Substitutions in a nanobody modelled against ribosomal protein bL21

The target was the bacterial large ribosomal subunit protein bL21, with the sequence: MYAVIGLNGHQYIVTEGDSITVDSLDVEEGKKLEIKEVLSIFDEKGESVTVGAPYLTKASVVCDVVAHQKGDKIRITKFKRKNRYERTIGFRPQQTVLHIKKINA

The starting nanobody, numbered sequentially along its chain, was: QVKLQESGGGLVQPGGSLRLSCASSVPNFFTYVMGWYRQAPGKQRELVAGISVLGDTKYADSVKGRFTISRDDAKNTVFLQMNSLTTEDTAVYYCNAYQIVNGRRPEYWGQGTQVTVSS

Computed backbone of the complex, before any changes:
Amino acid sequence: MYAVIGLNGHQYIVTEGDSITVDSLDVEEGKKLEIKEVLSIFDEKGESVTVGAPYLTKASVVCDVVAHQKGDKIRITKFKRKNRYERTIGFRPQQTVLHIKKINA
Amino acid sequence: QVKLQESGGGLVQPGGSLRLSCASSVPNFFTYVMGWYRQAPGKQRELVAGISVLGDTKYADSVKGRFTISRDDAKNTVFLQMNSLTTEDTAVYYCNAYQIVNGRRPEYWGQGTQVTVSS
């Protein structure tokens, strides 16, 4: 069983047991997160498809927060708080790793 | 580039055991879902066992109770303990790793290790 979920303005196709890395979330490692933005649910063959308008209000996806990490290094110019300047430096975007525990249809 | 290397395959008699290992050089190994697949001659590659980043396991029905997948994140290694082998288990066994990042699904396969079960 697969679900299309919305999170942080992005959409993901997931099944139970997947690991997804997303833009950082303010949730502690080891805690659960319930994603209620479920756009559709379908089986592996696509024979049973349920599509929300826009969301399936009785569906959710339960995730475990595995880790917070920095992504691949990119080069940007950024101003820090307390009047520090970082001209052209490597920047690594903050990310959260989620484990897809359960799809509630 | 080669990120996964299997070992431990070989020839064994029915009822015997083998332990497969898959050494990984993928960065942040603990963030990858790991799996063992097999492909026998003339058949499609099939999932044998999978293990999530939090240690949840799944098995093909044909191997339940006989095979055990495990992972050691400190050593970047995944294992498959195969017991009570039958001739139907003869195949090339492949290690797999994947995750989903920023709309991408990086996925790696090993080169495979041959397992042959024959009397």

All structures and binding effects described here were computed, and experiments would be needed to confirm them.

Engagement of the target by the S52N mutant was predicted to wane sharply. In the starting design, S52 of CDR2 lay against target G17 and hydrogen-bonded to target H99. The mutant could not be placed reliably, possibly because the larger asparagine did not fit there. The starting design remained the template.

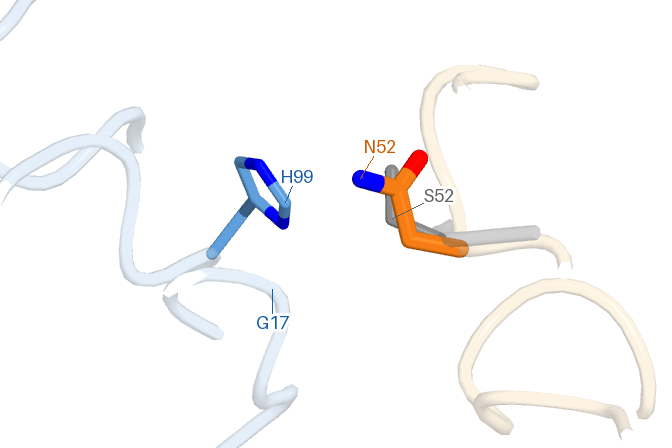
S52N beside target G17 and H99, with the old side chain gray, the new one orange and target residues blue, as in all close-ups. Each close-up shows one of several predicted models, with close polar atoms joined by dashes; the text follows the consensus of the predictions, so the two can differ.

I100L was assessed as a probably much worse binder. I100, in CDR3, had rested on target D18 and I20 while its backbone hydrogen-bonded to that of target S19 and T21. The mutant gave no dependable pose and was discarded. Leucine is as large and hydrophobic as isoleucine but lacks its β-branch, which suggested that shape mattered.

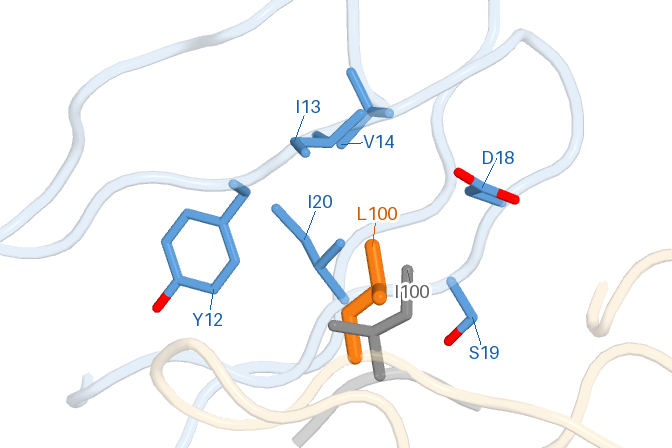
I100L with target Y12, I13, V14 and D18 to I20.

With T31A, the nanobody was predicted to bind the target more readily. Alanine kept this CDR1 position's backbone hydrogen bond to target S19 and its contact with target V97. The threonine hydroxyl thus appeared dispensable, and a smaller side chain may have fitted more easily. This mutant became the template.

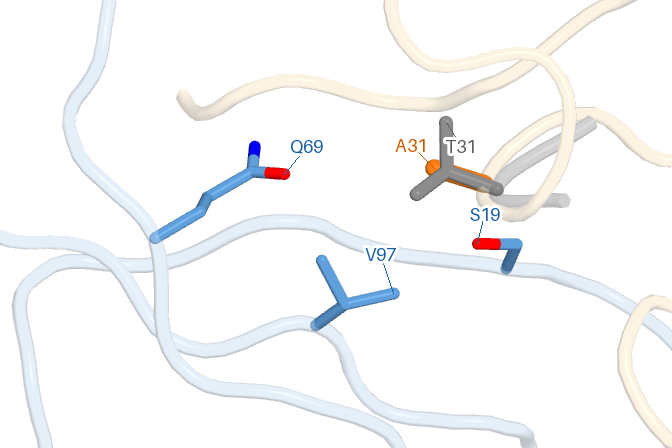
T31A with target S19, Q69 and V97.

Engagement by the N102D mutant was computed to intensify, and the substitution was retained. In CDR3, N102 had hydrogen-bonded to target Y12 and paired its backbone with that of target T21, whereas D102 only grazed T21. This loss of contact did not explain the gain. In later models, D102 hydrogen-bonded to target Q95 but also lay near the like charge of target D72.

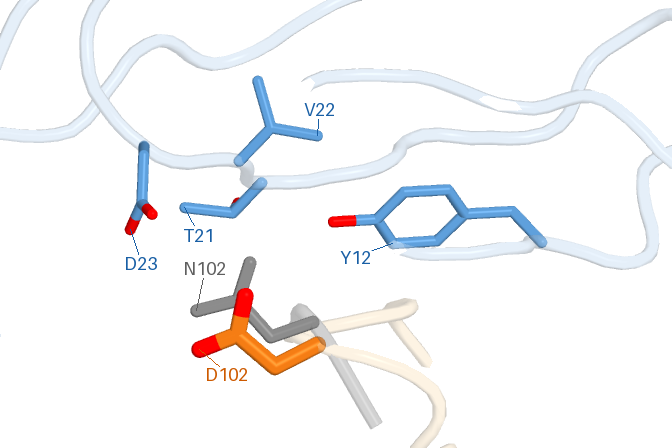
N102D with target Y12, T21, V22 and D23.

I100T was judged a probably neutral change. Threonine preserved the backbone bonds to target S19 and T21 and the contact with I20, giving up only that with D18. Its β-branch, which favors an extended backbone, may have made it an adequate stand-in. The template kept I100.

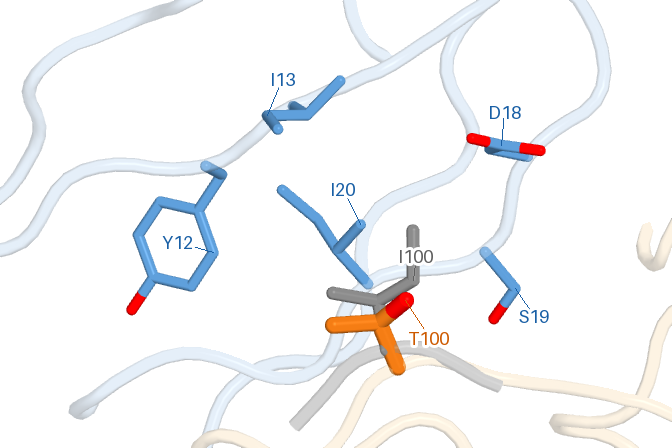
I100T with target Y12, I13 and D18 to I20.

Carrying A31K, the nanobody was expected to bind much less readily. The backbone of A31 had bonded to target S19, but no trustworthy complex emerged with lysine, and the mutant was dropped. A long, charged side chain was plausibly hard to accommodate where the backbone came so close to the target.

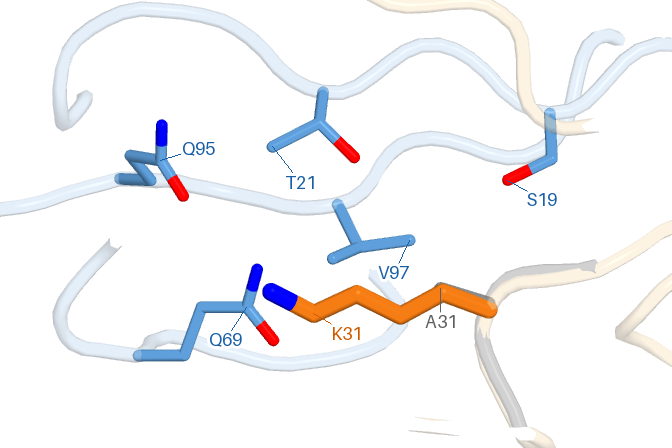
A31K laid onto the template's pose, with target S19, T21, Q69, Q95 and V97.

Modelled engagement by the I100M mutant fell steeply, so it was set aside. Methionine kept the backbone bonds to target S19 and T21 and touched I20, but no longer D18. Threonine had shown the same pattern without penalty, so the likelier cause was methionine's flexible, unbranched side chain.

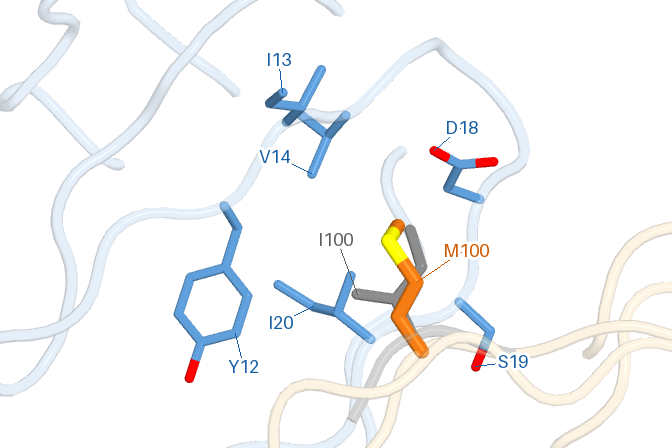
I100M with target Y12, I13, V14 and D18 to I20.

Q99H was classed as a probably far weaker binder and was not kept. Q99, in CDR3, had only brushed target S19 and T21, yet the mutant's placement was uncertain. Such light contacts did not account for the loss, although a rigid ring might have disturbed the backbone pairing of neighboring I100.

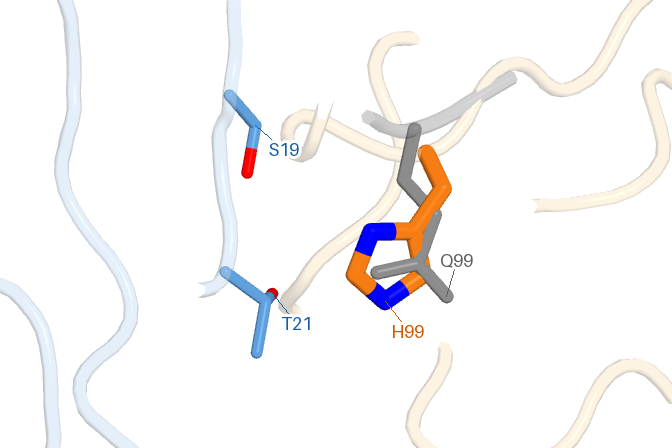
Q99H laid onto the template's pose, with target S19 and T21.

With I100Q, the nanobody was predicted to bind far less readily. Glutamine maintained the backbone pairing and the contact with target I20, lost that with D18, and added a hydrogen bond to the backbone of target I13. The new bond apparently did not compensate for removing the β-branch, and I100 stayed.

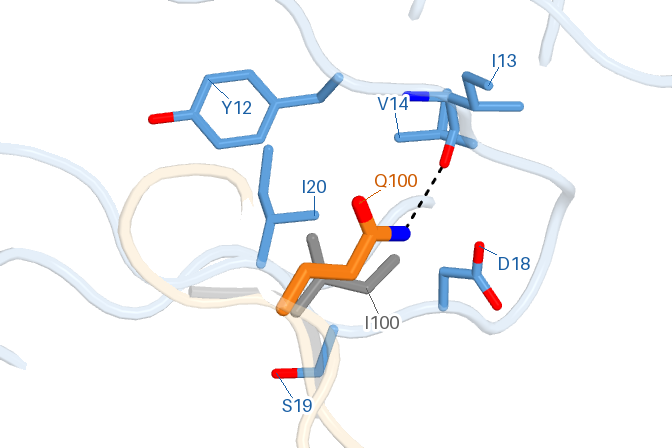
I100Q with target Y12, I13, V14 and D18 to I20.

Engagement by the L54I mutant was predicted to strengthen. In CDR2, L54 had lain across target D64, V66 and H99, while I54 contacted only H99. The narrower footprint did not explain the improvement, though isoleucine kept the position hydrophobic. The template now carried T31A+L54I+N102D.

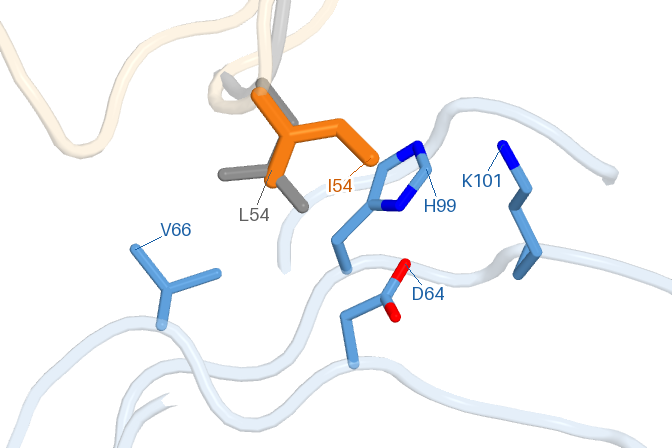
L54I with target D64, V66, H99 and K101.

A31M+Y98N was rated a probably much worse binder and was rejected. M31 kept the backbone bond to target S19 and the contact with V97, and also reached target T21 and Q69. In CDR3, Y98 had hydrogen-bonded to target D18, but the shorter N98 made no lasting contact. Binder R105 gained a salt bridge with D18, while binder D102 lost its bond to target Q95 and its proximity to D72. Crowding at position 31, loss of the tyrosine, or both could have been responsible.

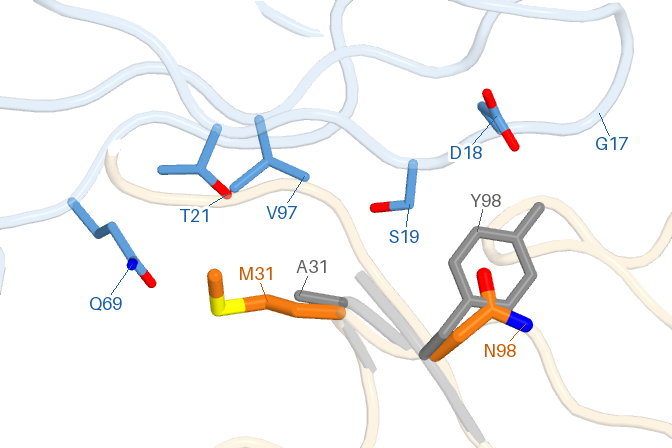
A31M+Y98N with target G17, D18, S19, T21, Q69 and V97.

When S52N was introduced into this template, the nanobody was expected to bind much less readily. S52 now only skimmed target G17 and H99, whereas N52 pressed against H99. Binder F30 gained contact with target V97 and binder D102 moved away from target D72, but binder V33 lost contact with target S19, and the salt bridge from binder D56 to target K101 broke. The added bulk may have displaced nearby residues, so serine was kept.

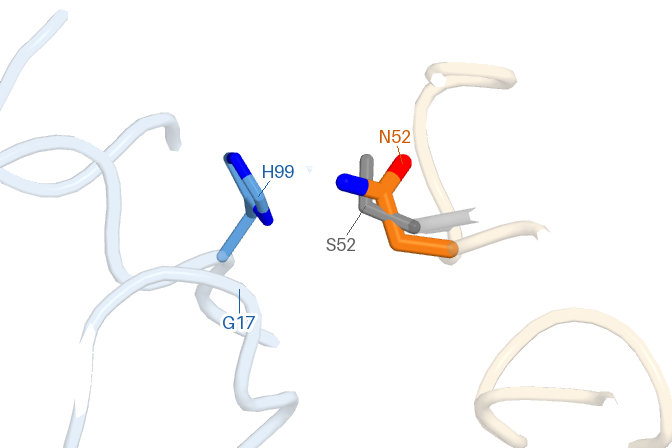
S52N with target G17 and H99.

Computed engagement by the I100T mutant of the same template persisted essentially unchanged. As before, threonine held the backbone bonds to target S19 and T21 and the contact with I20, but not that with D18, which thus seemed expendable. The template was left as it was.

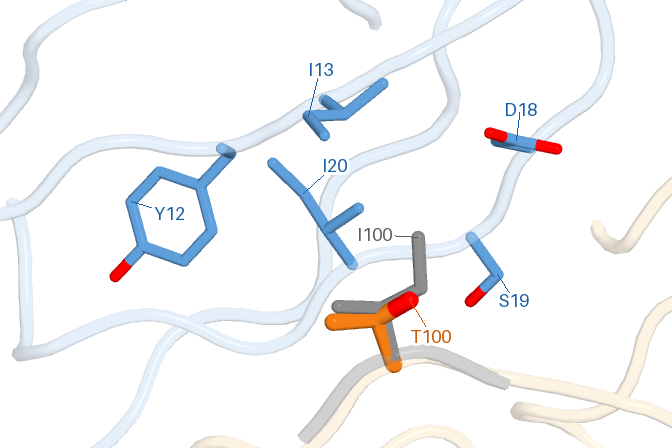
I100T with target Y12, I13 and D18 to I20.

I54Q was assessed as a probably far poorer binder and was discarded. I54 had rested on target H99, but the pose shifted, and Q54 instead met target H10 and hydrogen-bonded to the backbone of target Q11. Binder F30 lost contact with target A67, and binder D102 left target Q95 and D72. A hydrophobic residue at position 54 may have helped hold the original orientation.

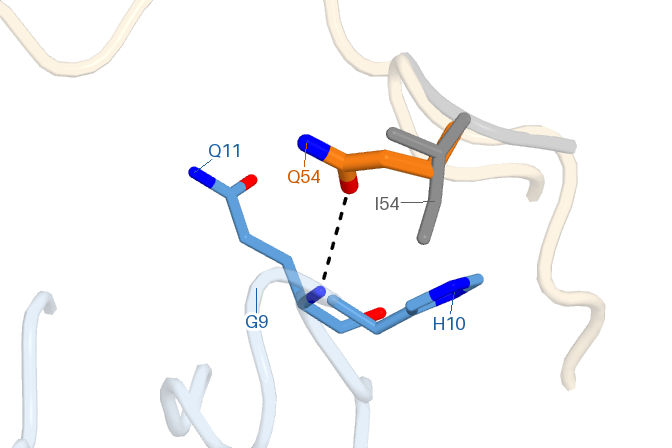
I54Q with target G9, H10 and Q11, the old binder laid onto the new pose.

With F30M+I100T, the nanobody was predicted to bind more readily, and both substitutions entered the template. In CDR1, M30 lay against target A67 as F30 had, and binder N28 gained a hydrogen bond to target Q69. T100 again kept the backbone pairing and the contact with target I20, without that to D18. Since I100T alone had been neutral, the gain probably involved F30M, whose flexibility may have let the loop settle, although it was not tested alone.

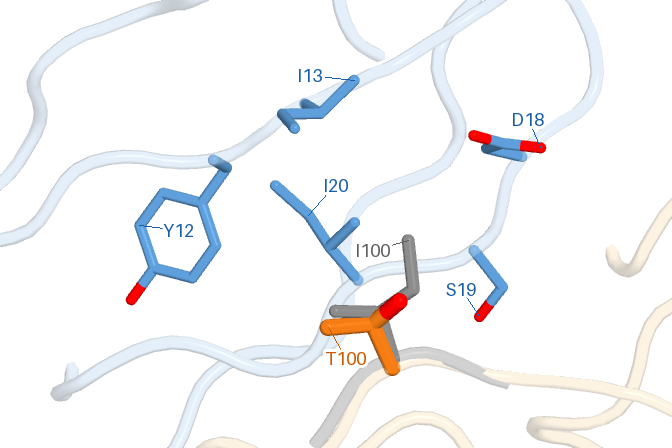
The I100T substitution of F30M+I100T, with target Y12, I13 and D18 to I20.

Engagement by the V33L mutant was predicted to decline sharply. V33, in CDR1, had sat against target D18 and S19, and with leucine no reliable pose was found. The longer side chain may have held the nanobody off this target strand, and valine was retained.

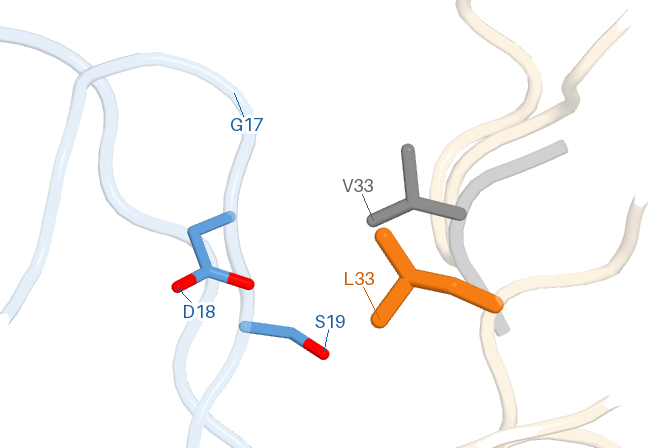
V33L with target G17, D18 and S19.

A31N was judged a probably much worse binder and was dropped. A31 had bonded through its backbone to target S19 and touched V97, but the pose shifted and N31 found no stable partner. Binder N28 lost its bond to target Q69, and binder I54 lost a contact it made with target D64 in this template. The result again suggested limited room at position 31.

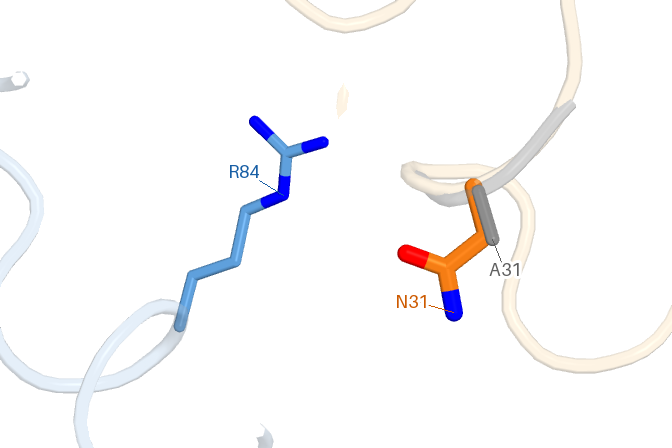
A31N with target R84, the old binder laid onto the new pose.

Carrying T100S, the nanobody was expected to bind far less readily, so T100 stayed. Serine preserved the backbone bonds to target S19 and T21 and the contact with I20. Binder Q99 gained a hydrogen bond to T21, while binder D102 lost its bond to target Q95 and its proximity to D72. Removing one methyl group removed the β-branch, a feature missing from every unfavorable residue tried here.

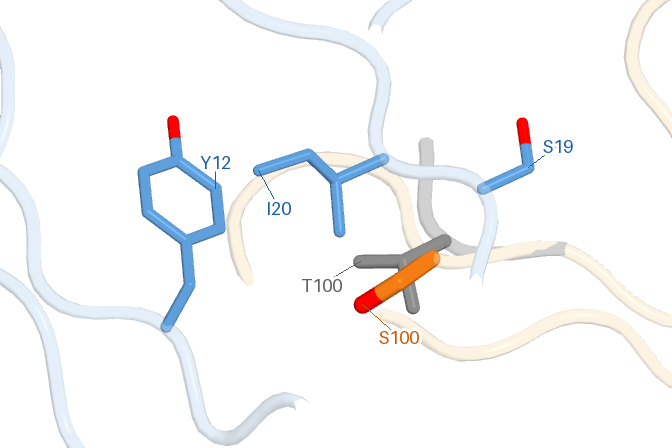
T100S with target Y12, S19 and I20.

The best design overall carried F30M+T31A+L54I+I100T+N102D. It had a confidently modelled interface and was predicted to bind far better than the starting nanobody. Its sequence was: QVKLQESGGGLVQPGGSLRLSCASSVPNFMAYVMGWYRQAPGKQRELVAGISVIGDTKYADSVKGRFTISRDDAKNTVFLQMNSLTTEDTAVYYCNAYQTVDGRRPEYWGQGTQVTVSS

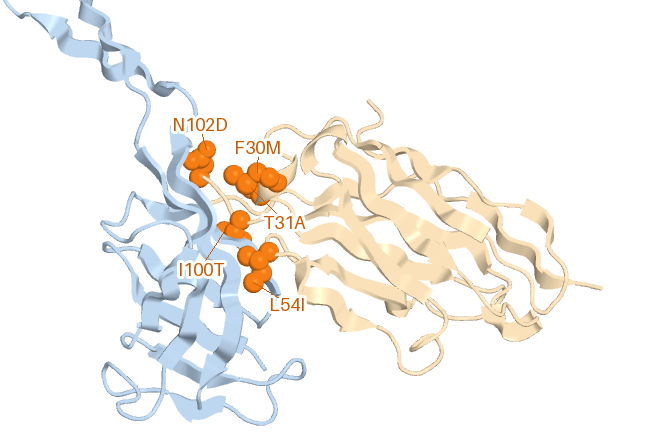
The final complex, with the target pale blue, the binder pale orange and side chains that differ from the start as orange spheres.

Overall, the predictions favored a binder built around the target strand from D18 to T21. Binder position 100 paired its backbone with S19 and T21 and appeared to need a β-branched residue, isoleucine or threonine, rather than leucine, methionine, glutamine or serine. Compact residues were preferred at binder A31, V33 and S52, and a hydrophobic one, best isoleucine, at position 54 against target H99. Binder M30 and V53 covered target A67 and V66, respectively, and aspartate was favored over asparagine at position 102 for unclear reasons. In the final model, polar support came from binder Y98 and R105 with target D18, binder D56 with target K101, and binder N28 with target Q69. The predictions argued against added bulk at positions 31, 33 and 52, glutamine at 54 and histidine at 99, and extra contacts alone were a poor guide to improvement.